An arginine on a strand of the Ras-associating domain of human Rap guanine nucleotide exchange factor 2 was the most distinctive residue of this site, meeting both chains of the starting antibody Fv. Around it lay aliphatic and aromatic side chains, other basic residues and several loops.

The target sequence: PDQVLRVFKADQQSRYIMISKDTTAKEVVIQAIREFAVTATPDQYSLCEVSVTPEGVIKQRRLPDQLSKLADRIQLSGRYYLKNNME

The starting Fv: VH: EVQLVESGAEVKKPGSSVKVSCKASGYTFTDYYMHWVRQAPGQGLEWMGGIDTGSGDPYYAQKFQGRVTITADESTSTAYMELSSLRSEDTAVYYCARLDKLTDDGLDVWGQGTTVTVSS VL: QSALTQPASVSGSLGQSVTISCTGTSSDIEFFILVSWYQQHPGKAPNLMIYENKRASGVSNRFSGSKSGNTASLTISGLQAEDEADYYCSSSIVPAYIVFGGGTKLTVL

Folding the sequences together gives this model.
């Protein structure tokens, strides 16, 4: 039932975050902050999704905090990172 | 033994097309993206595009959009790259290379390269 | 649009160390996330040396990678004659899309 999501920081470090169907983007941020030992509150960060279209157009989207079912949309063509909201 | 074996060298006239094959062995074909990278004589590496070998969804560099078609055949573990409307500047070595879909650990295995020469 | 800038050439003496830089530029993407390094000898396919600052399987510990800000570096210590080759950095913004630097020719003196 549980799956993992690989979450990156800008310095190329990454952590694998356990997710279930109900795990939200906000919950991933909370866990990633903990795993990376970042001194910050969760509201300072977002889970960002980077993807590419078949035409080679790069898309970057800050995921809404309440978004769930991440495994269904995160199938292997994208990359996910912890983004400081002030950057 | 993990291997990517490409089709043989090609000599083509301007305006024609070339289709290069890349046969994979020694690993589960659908666990990896297959990417295509070319290198003109004396020049650097240039990414052309890639394909999710499981879904069949291709991705193309903007420069090649409209001229390149990348496909994969799961049953034969073979990827293909077809480049149309060839010009002399398409003379290059064309490589296939794989990328682990899950770990994303760089292009760890490359084909031997296929030399395509475009001349009148 | 994203590009990776490398010096055209670097040189070093046998036994010394050399560092090759790879600097990312971006018009639309704030991060370049994963950088890999490839070695290419004349007439041969590129060979993966470094990914995520880790050595690929079978690569000598004389090769190391690092990244600080928007610049990645490949350092080769204890230079040997066979290290003379072209070196390329790449960045994978997503697994489906790869960008290469222009390449650096390393000459061993």
């Amino acid at each position: 039932p549980d799956q993992v999501l690989r979450v990156f920081k800008a310095d190329q470090q990454s952590r694998y975050i356990m997710i279930s169907k109900d795990t939200t983007a906000k919950e991933v941020v909370i866990q990633a902050i903990r795993e990376f030992a970042v001194t910050a509150t969760p509201d300072q960060y977002s889970l960002c999704e980077v993807s590419v279209t078949p035409e080679g157009v790069i898309k970057q989207r800050r995921l809404p905090d309440q978004l769930s079912k991440l495994a269904d949309r995160i199938q292997l063509s994208g990359r996910y990172y912890l983004k400081n909201n002030m950057e | 033994e993990v291997q990517l074996v490409e089709s043989g060298a090609e000599v083509k006239k301007p305006g024609s097309s070339v289709k290069v094959s890349c046969k994979a062995s020694g690993y589960t074909f659908t666990d990896y993206y297959m990417h295509w990278v070319r290198q003109a004589p004396g020049q650097g590496l240039e990414w052309m595009g890639g394909i999710d070998t499981g879904s069949g969804d291709p991705y193309y560099a903007q420069k090649f959009q409209g001229r390149v078609t990348i496909t994969a055949d799961e049953s034969t573990s073979t990827a293909y790259m077809e480049l149309s409307s060839l010009r002399s500047e398409d003379t290059a070595v064309y490589y296939c290379a794989r990328l682990d879909k899950l770990t994303d650990d760089g292009l760890d295995v490359w084909g031997q390269g296929t030399t395509v020469t475009v001349s009148s | 649009q994203s590009a990776l800038t490398q010096p055209a050439s670097v040189s070093g003496s046998l036994g010394q160390s050399v560092t090759i830089s790879c600097t990312g530029t971006s018009s639309d993407i704030e991060f370049f996330i994963l950088v890999s390094w490839y070695q290419q000898h004349p007439g041969k396919a590129p060979n993966l040396m470094i990914y995520e600052n880790k050595r690929a399987s079978g690569v000598s510990n004389r090769f190391s990678g690092s990244k600080s800000g928007n610049t990645a570096s490949l350092t080769i210590s204890g230079l040997q004659a066979e290290d003379e080759a072209d070196y390329y950095c790449s960045s994978s913004i997503v697994p489906a899309y790869i960008v290469f630097g222009g390449g650096t020719k390393l000459t061993v003196l």

Numbering ran sequentially along each chain and followed no antibody scheme. Binder residues carry VH or VL here, while unprefixed residues belong to the target. Every structure and every change in binding came from prediction, and none from measurement.

That arginine, R79, formed a salt bridge with VH D104 and hydrogen bonds with VL S92 and VL I93. Elsewhere, VL E52 paired with R6, VL E30 paired with K83, and CDR-L3 lay against V50, V52 and I58. Each variant was made from the best design so far, the incumbent, and its mutations were carried forward only if it took over.

The first variant combined VH P58→T with VL F31→L, and the prediction was essentially unchanged binding. Either residue at VH 58, in CDR-H2, only grazed P54. In CDR-L1, the phenylalanine had rested on Y81, whereas the leucine merely brushed Q60, suggesting that this aromatic contact was dispensable.

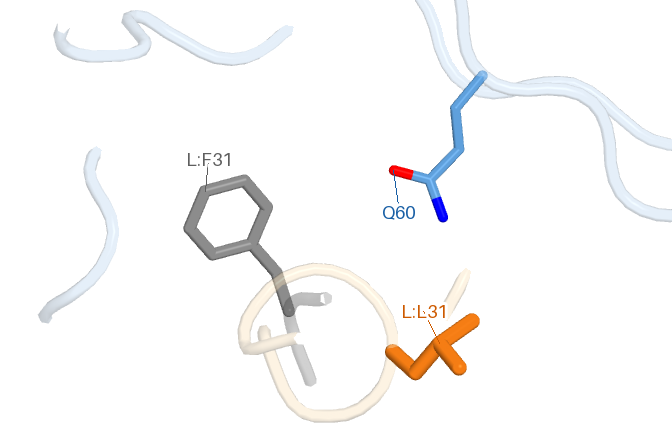
VL F31→L beside Q60, with the old binder overlaid on the new pose, the old side chain gray, the new one orange and the target's residues blue. In every panel, a dashed line is a polar contact in that particular model; the discussion ignores those that don't recur across predictions.

With VL L34→N and VL I93→D, the Fv was predicted to bind far less avidly. The CDR-L1 leucine had covered F8 and R79, while the CDR-L3 isoleucine had leaned on I58. No reliable pose emerged, but polar replacements plausibly made poor partners for those nonpolar surfaces.

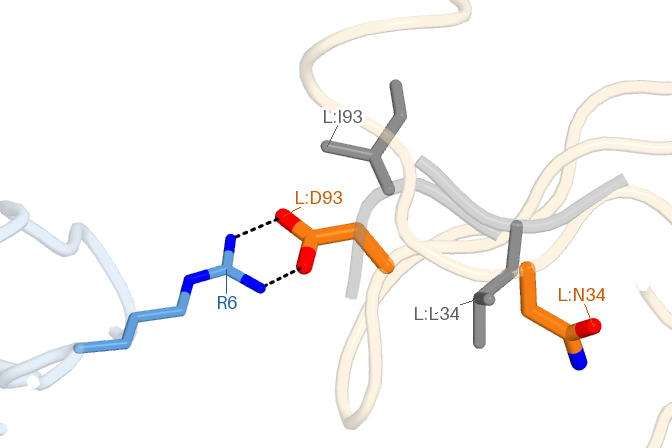
VL I93→D and VL L34→N with R6, the old binder overlaid on the new pose.

Following VH K101→F and VH T103→Y in CDR-H3, the modelled complex was less stable. The lysine had lain against L76, and the threonine had made a backbone hydrogen bond with R6. The rings could not be placed with certainty, so crowding remained only a possible explanation.

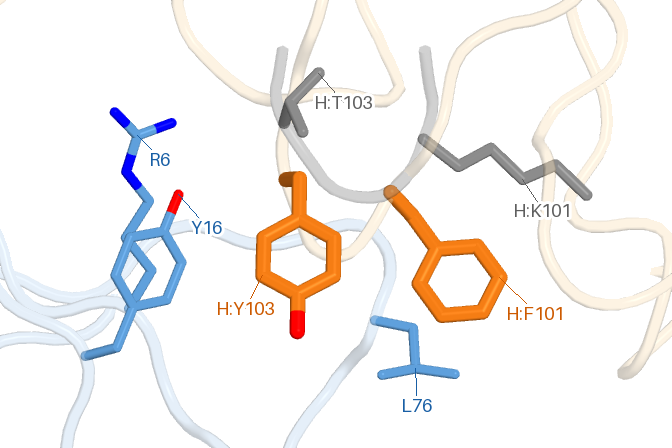
VH T103→Y and VH K101→F with R6, Y16 and L76.

For VL V94→T with VL P95→S in CDR-L3, predicted binding stayed about level with the incumbent's. Threonine, similar in shape to valine, kept the contacts with S51 and G78 and exchanged V50 and V52 for S77. The serine, like the proline, touched the target only lightly.

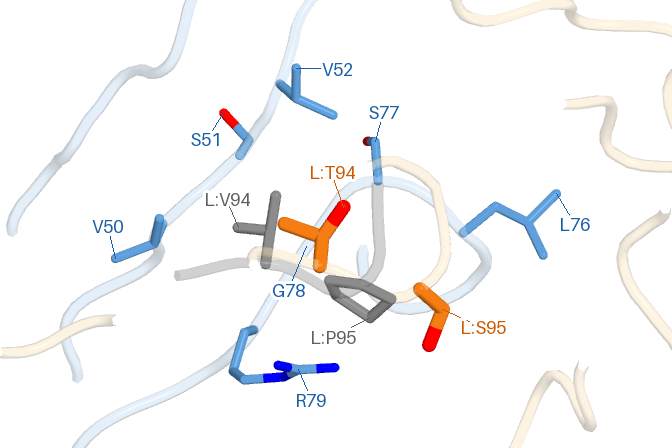
VL V94→T and VL P95→S among V50, S51, V52 and L76 to R79.

The variant with VH Y59→M, VH D104→Y and VL I29→S was expected to bind less tightly than the incumbent. VH Y59 in CDR-H2 had spanned V52, T53 and P54, while VL I29 in CDR-L1 had no regular partner. The new pose was uncertain, but losing either that ring or the charge facing R79 could have hurt.

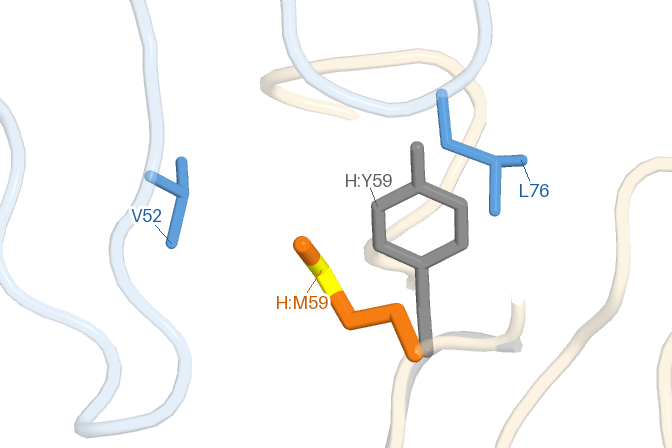
VH Y59→M with V52 and L76, the old binder superposed on the new pose.

Next came VH D104→F, VL I33→S and VL Y97→E, for which the prediction was greatly reduced binding. These removed the acid paired with R79, a CDR-L1 isoleucine skimming Q12 and Y81, and the CDR-L3 ring covering V52, G56 and I58. No dependable pose emerged, and the damage could not be apportioned.

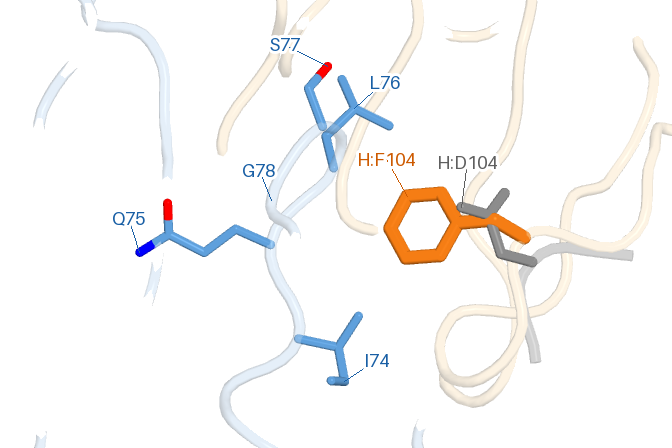
VH D104→F with I74 to G78, the old binder superposed on the new pose.

With VH Y33→M and VL Y97→L, the Fv was predicted to bind more avidly, and this variant became the incumbent. In CDR-H1, a hydrogen bond to the L76 backbone gave way to methionine packing against that leucine, a natural nonpolar match. VL L97 retained only I58, while VL P95 and VL A96 also engaged L76. Better enclosure of L76 may have explained the gain, though neither mutation was tested alone.

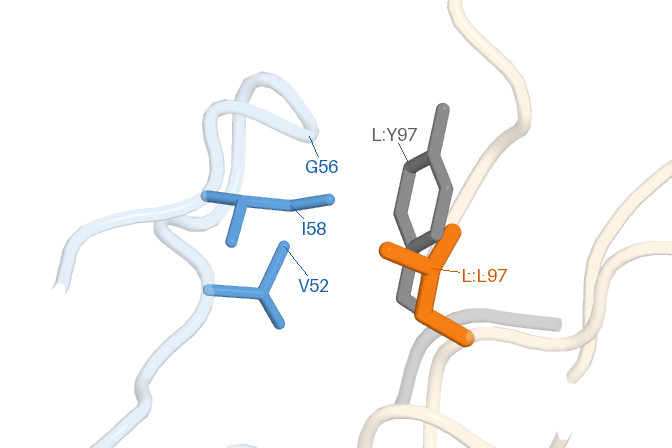
VL Y97→L beside V52, G56 and I58.

Following VH D104→E, VL F31→L and VL L97→Y, the computed complex was about equally stable. The longer acid preserved the R79 salt bridge. VL F31, which by then lay on V50 and I58, gave way to a leucine holding only I58. The restored tyrosine traded I58 for V52, G56 and a hydrogen bond to the T53 backbone.

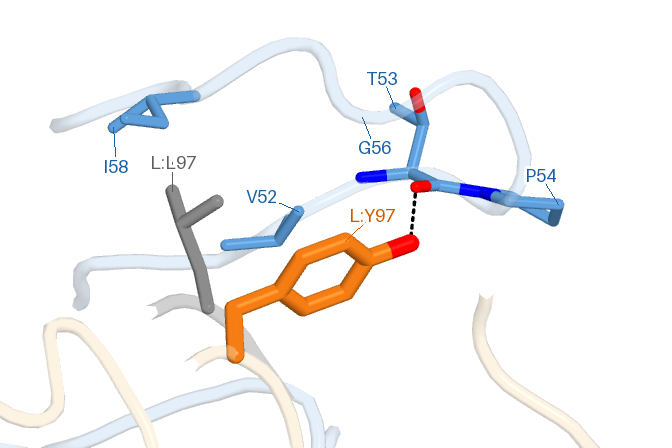
VL L97→Y among V52, T53, P54, G56 and I58.

For VH L102→E, VL V94→T and VL L97→Y, predicted binding improved, and all three entered the incumbent. The threonine stayed against S77 and G78 and added a hydrogen bond to the L76 backbone, while the tyrosine extended coverage from I58 to V52 and G56. The CDR-H3 glutamate scarcely reached R6 and Y16, though its charge may have suited the arginine. Both VL mutations had appeared in neutral variants, so the credit belonged to the combination.

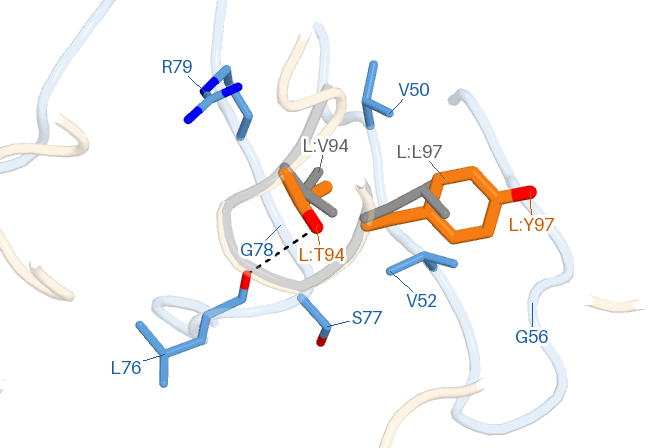
VL V94→T and VL L97→Y with V50, V52, G56 and L76 to R79.

The variant carrying VH D52→Y, VH D104→Y and VL A96→W was expected to bind far less tightly. VH D52 in CDR-H2 had touched L76, and VL A96 had joined L76 backbone to backbone while resting on S77. Large rings perhaps did not fit there, and R79 also lost its acid, but the pose was too uncertain to tell what mattered.

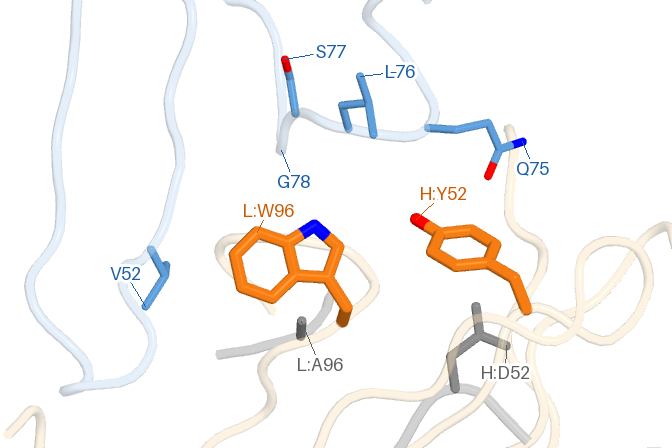
VL A96→W and VH D52→Y with V52 and Q75 to G78.

VH D104→G was then paired with VL I29→V, and the prediction was much weaker binding. Glycine could form no salt bridge and hardly touched R79, and VH contacts with L76 and P54 also disappeared. The valine's new packing against I58 apparently offered too little in return.

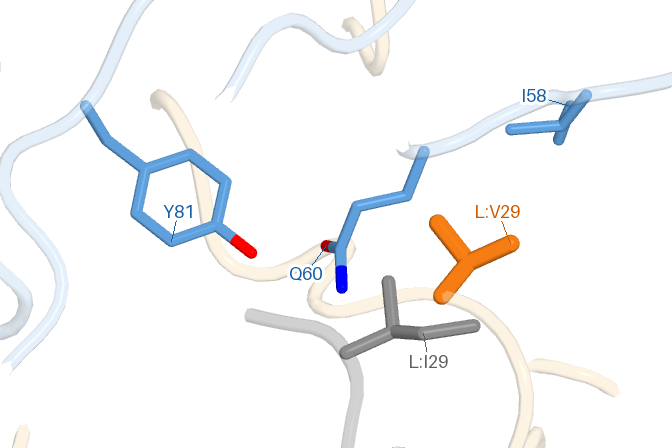
VL I29→V near I58, Q60 and Y81.

With VH D104→E, VL F31→P and VL P95→E, the Fv was predicted to bind much less avidly. The R79 salt bridge survived, and VL P31 made only glancing contacts where the phenylalanine had no longer held any steadily. VL 95, however, moved from L76 to S77, and VH M33 and VH D52 also left L76. Since VH E104 had been tolerated earlier, removing one proline and introducing another were the likelier causes.

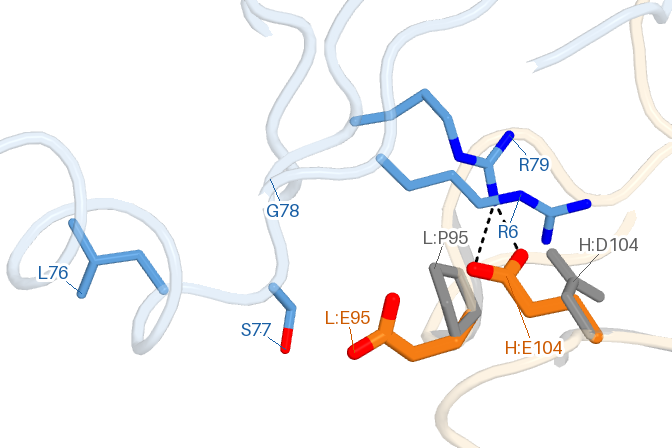
VL P95→E and VH D104→E with R6 and L76 to R79.

Following VH M33→N and VL I33→G, the modelled complex was far less stable. The asparagine gave up L76 and just grazed S77, the glycine lost the isoleucine's packing against F8 and Y81, and the Fv shifted on the target. Lost hydrophobic cover at either position could have been responsible.

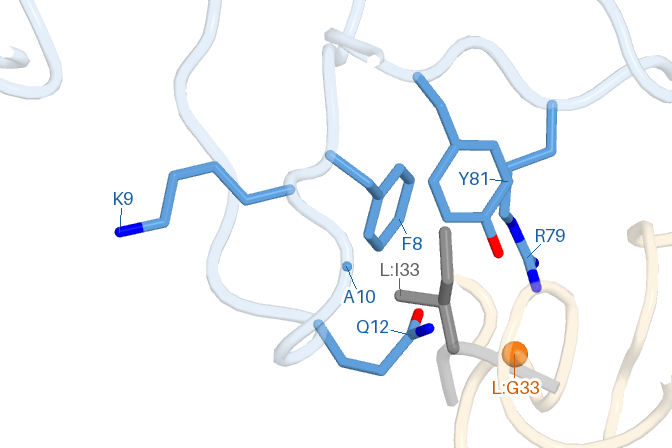
VL I33→G with F8, Q12, R79 and Y81.

For VL E30→W with VL P95→V, predicted binding deteriorated. The CDR-L1 tryptophan spread over V50, I58, Q60 and Y81 but sacrificed the salt bridge to K83. Valine still touched L76, yet VL T94 and VL A96 lost their hydrogen bonds to its backbone. Broader packing seemingly failed to repay those polar interactions.

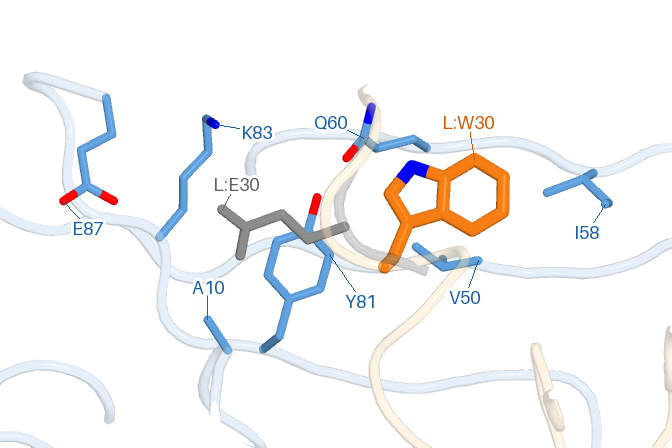
VL E30→W among V50, I58, Q60, Y81 and K83.

The variant with VL I29→S and VL Y97→R was expected to bind less tightly than the incumbent. The serine lost only a faint contact with Q60. The arginine kept V52 and hydrogen-bonded to the G56 backbone but left I58, and VH contacts with P54 and G56 fell away. A charged side chain probably suited this largely nonpolar patch less well.

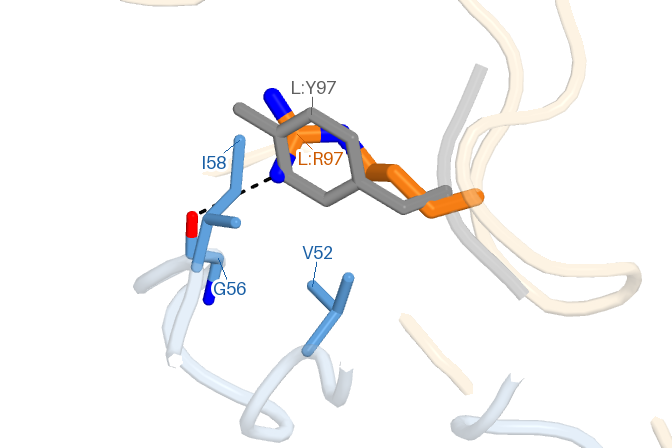
VL Y97→R beside V52, G56 and I58.

Next were VL I29→V and VL A96→E, and the prediction was sharply reduced binding. The valine found no lasting partner. The glutamate hydrogen-bonded to S77, but the alanine's backbone bond with L76 was lost, and the Fv moved, taking VH M33 and VH D52 off L76. This suggested little room for a long, charged side chain at VL 96.

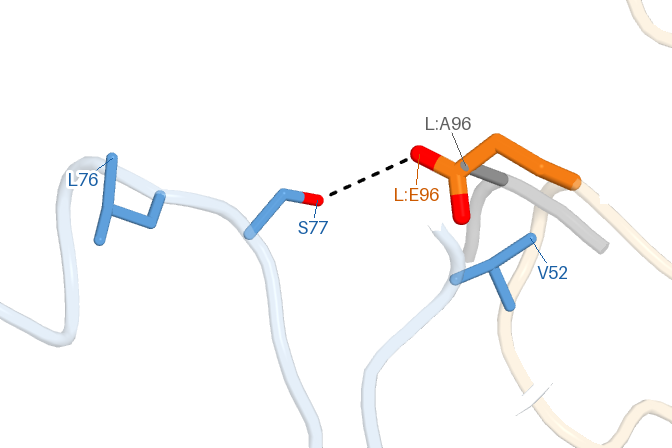
VL A96→E with V52, L76 and S77.

With VH D104→W and VL P95→Q, the Fv was predicted to bind far more weakly. The mutations removed the charge partner of R79 and the proline lying against L76. Either loss could have mattered, and no trustworthy pose showed where the replacements went.

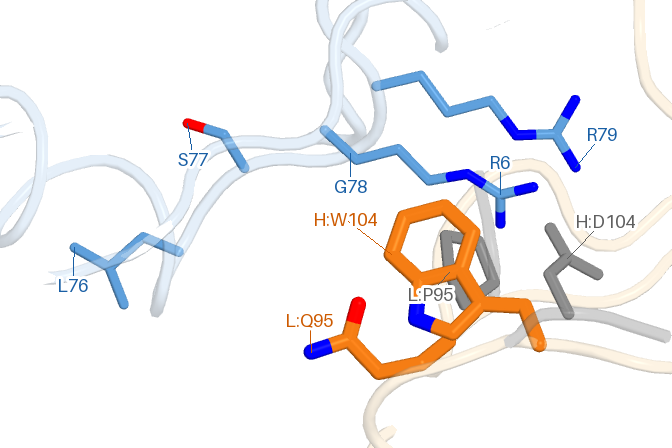
VH D104→W and VL P95→Q with R6 and L76 to R79.

Following VH M33→W and VL I29→M, the computed complex was more stable, and this variant took over as incumbent. The tryptophan covered S77 as well as L76, and VH Y59 and VL T94 gained hydrogen bonds to S77, although VH D52 and VH K101 left L76. Because VL M29 made no consistent contact, the broad indole ring was the likelier contributor, but it was never tested alone.

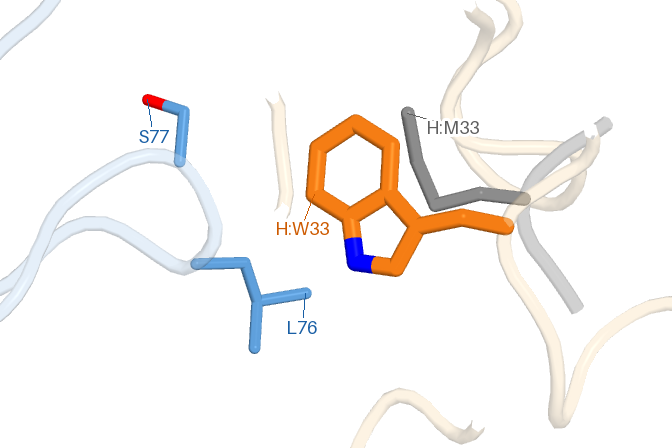
VH M33→W beside L76 and S77.

For VL M29→S with VL T94→Y, predicted binding deteriorated greatly. The methionine had no steady contact to lose, whereas the threonine had fitted among V50, G78 and R79 and bonded to the S77 backbone. Tyrosine was plausibly too large for that space, though the pose remained unresolved.

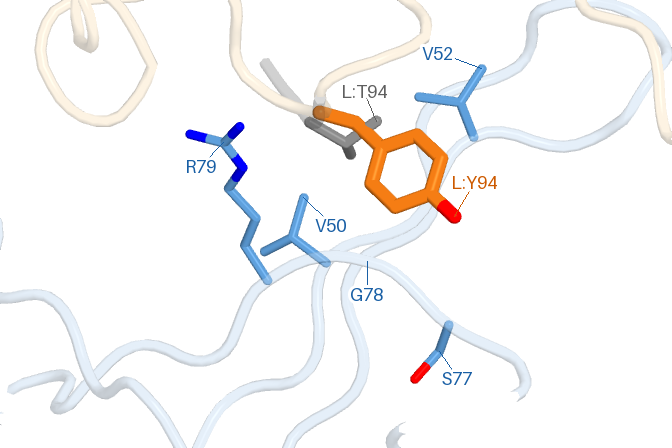
VL T94→Y with V50, V52, S77, G78 and R79.

The best design overall was therefore the one produced by VH M33→W and VL I29→M. It had a confidently modelled interface and was predicted to bind far better than the starting Fv. Its net mutations were VH Y33→W, VH L102→E, VL I29→M and VL V94→T, with VL 97 having returned to tyrosine.

The final Fv: VH: EVQLVESGAEVKKPGSSVKVSCKASGYTFTDYWMHWVRQAPGQGLEWMGGIDTGSGDPYYAQKFQGRVTITADESTSTAYMELSSLRSEDTAVYYCARLDKETDDGLDVWGQGTTVTVSS VL: QSALTQPASVSGSLGQSVTISCTGTSSDMEFFILVSWYQQHPGKAPNLMIYENKRASGVSNRFSGSKSGNTASLTISGLQAEDEADYYCSSSITPAYIVFGGGTKLTVL

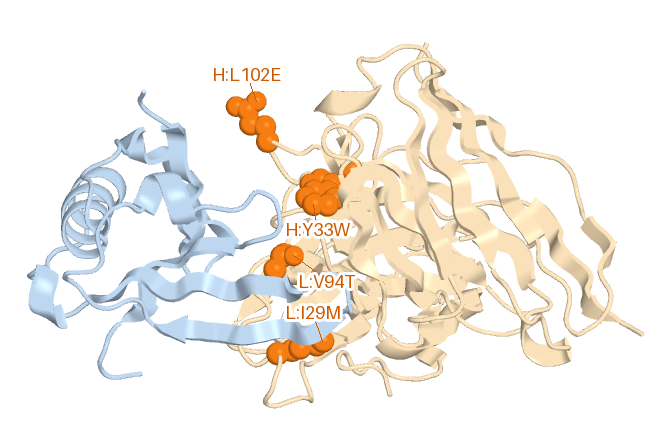
The whole final complex, with the target pale blue, the binder pale orange and the side chains that differ from the start as orange spheres.

Since mutations always came in groups, the preferences at single positions remained inferences. The predictions favored an acid at VH 104 facing R79: glutamate could keep the salt bridge, and every variant without an acid there fared worse. Against L76 and S77, they favored a large hydrophobic residue at VH 33, with tryptophan in the best design, alongside a compact CDR-L3 with threonine or valine at VL 94, proline at VL 95 (serine was tolerated early) and alanine at VL 96.

Across the strands, they favored nonpolar or aromatic cover: VL I33 and VL L34 over F8, VL I93 on I58, VH Y59 along V52 to P54, and tyrosine or leucine at VL 97. VL E52, paired with R6, was never varied, while VL 31 accepted leucine and VL 29 showed no clear preference. The predictions went against leaving R79 without its acid, putting small polar or charged residues in place of the hydrophobic cover, and forcing bulk into VL 94 or VL 96.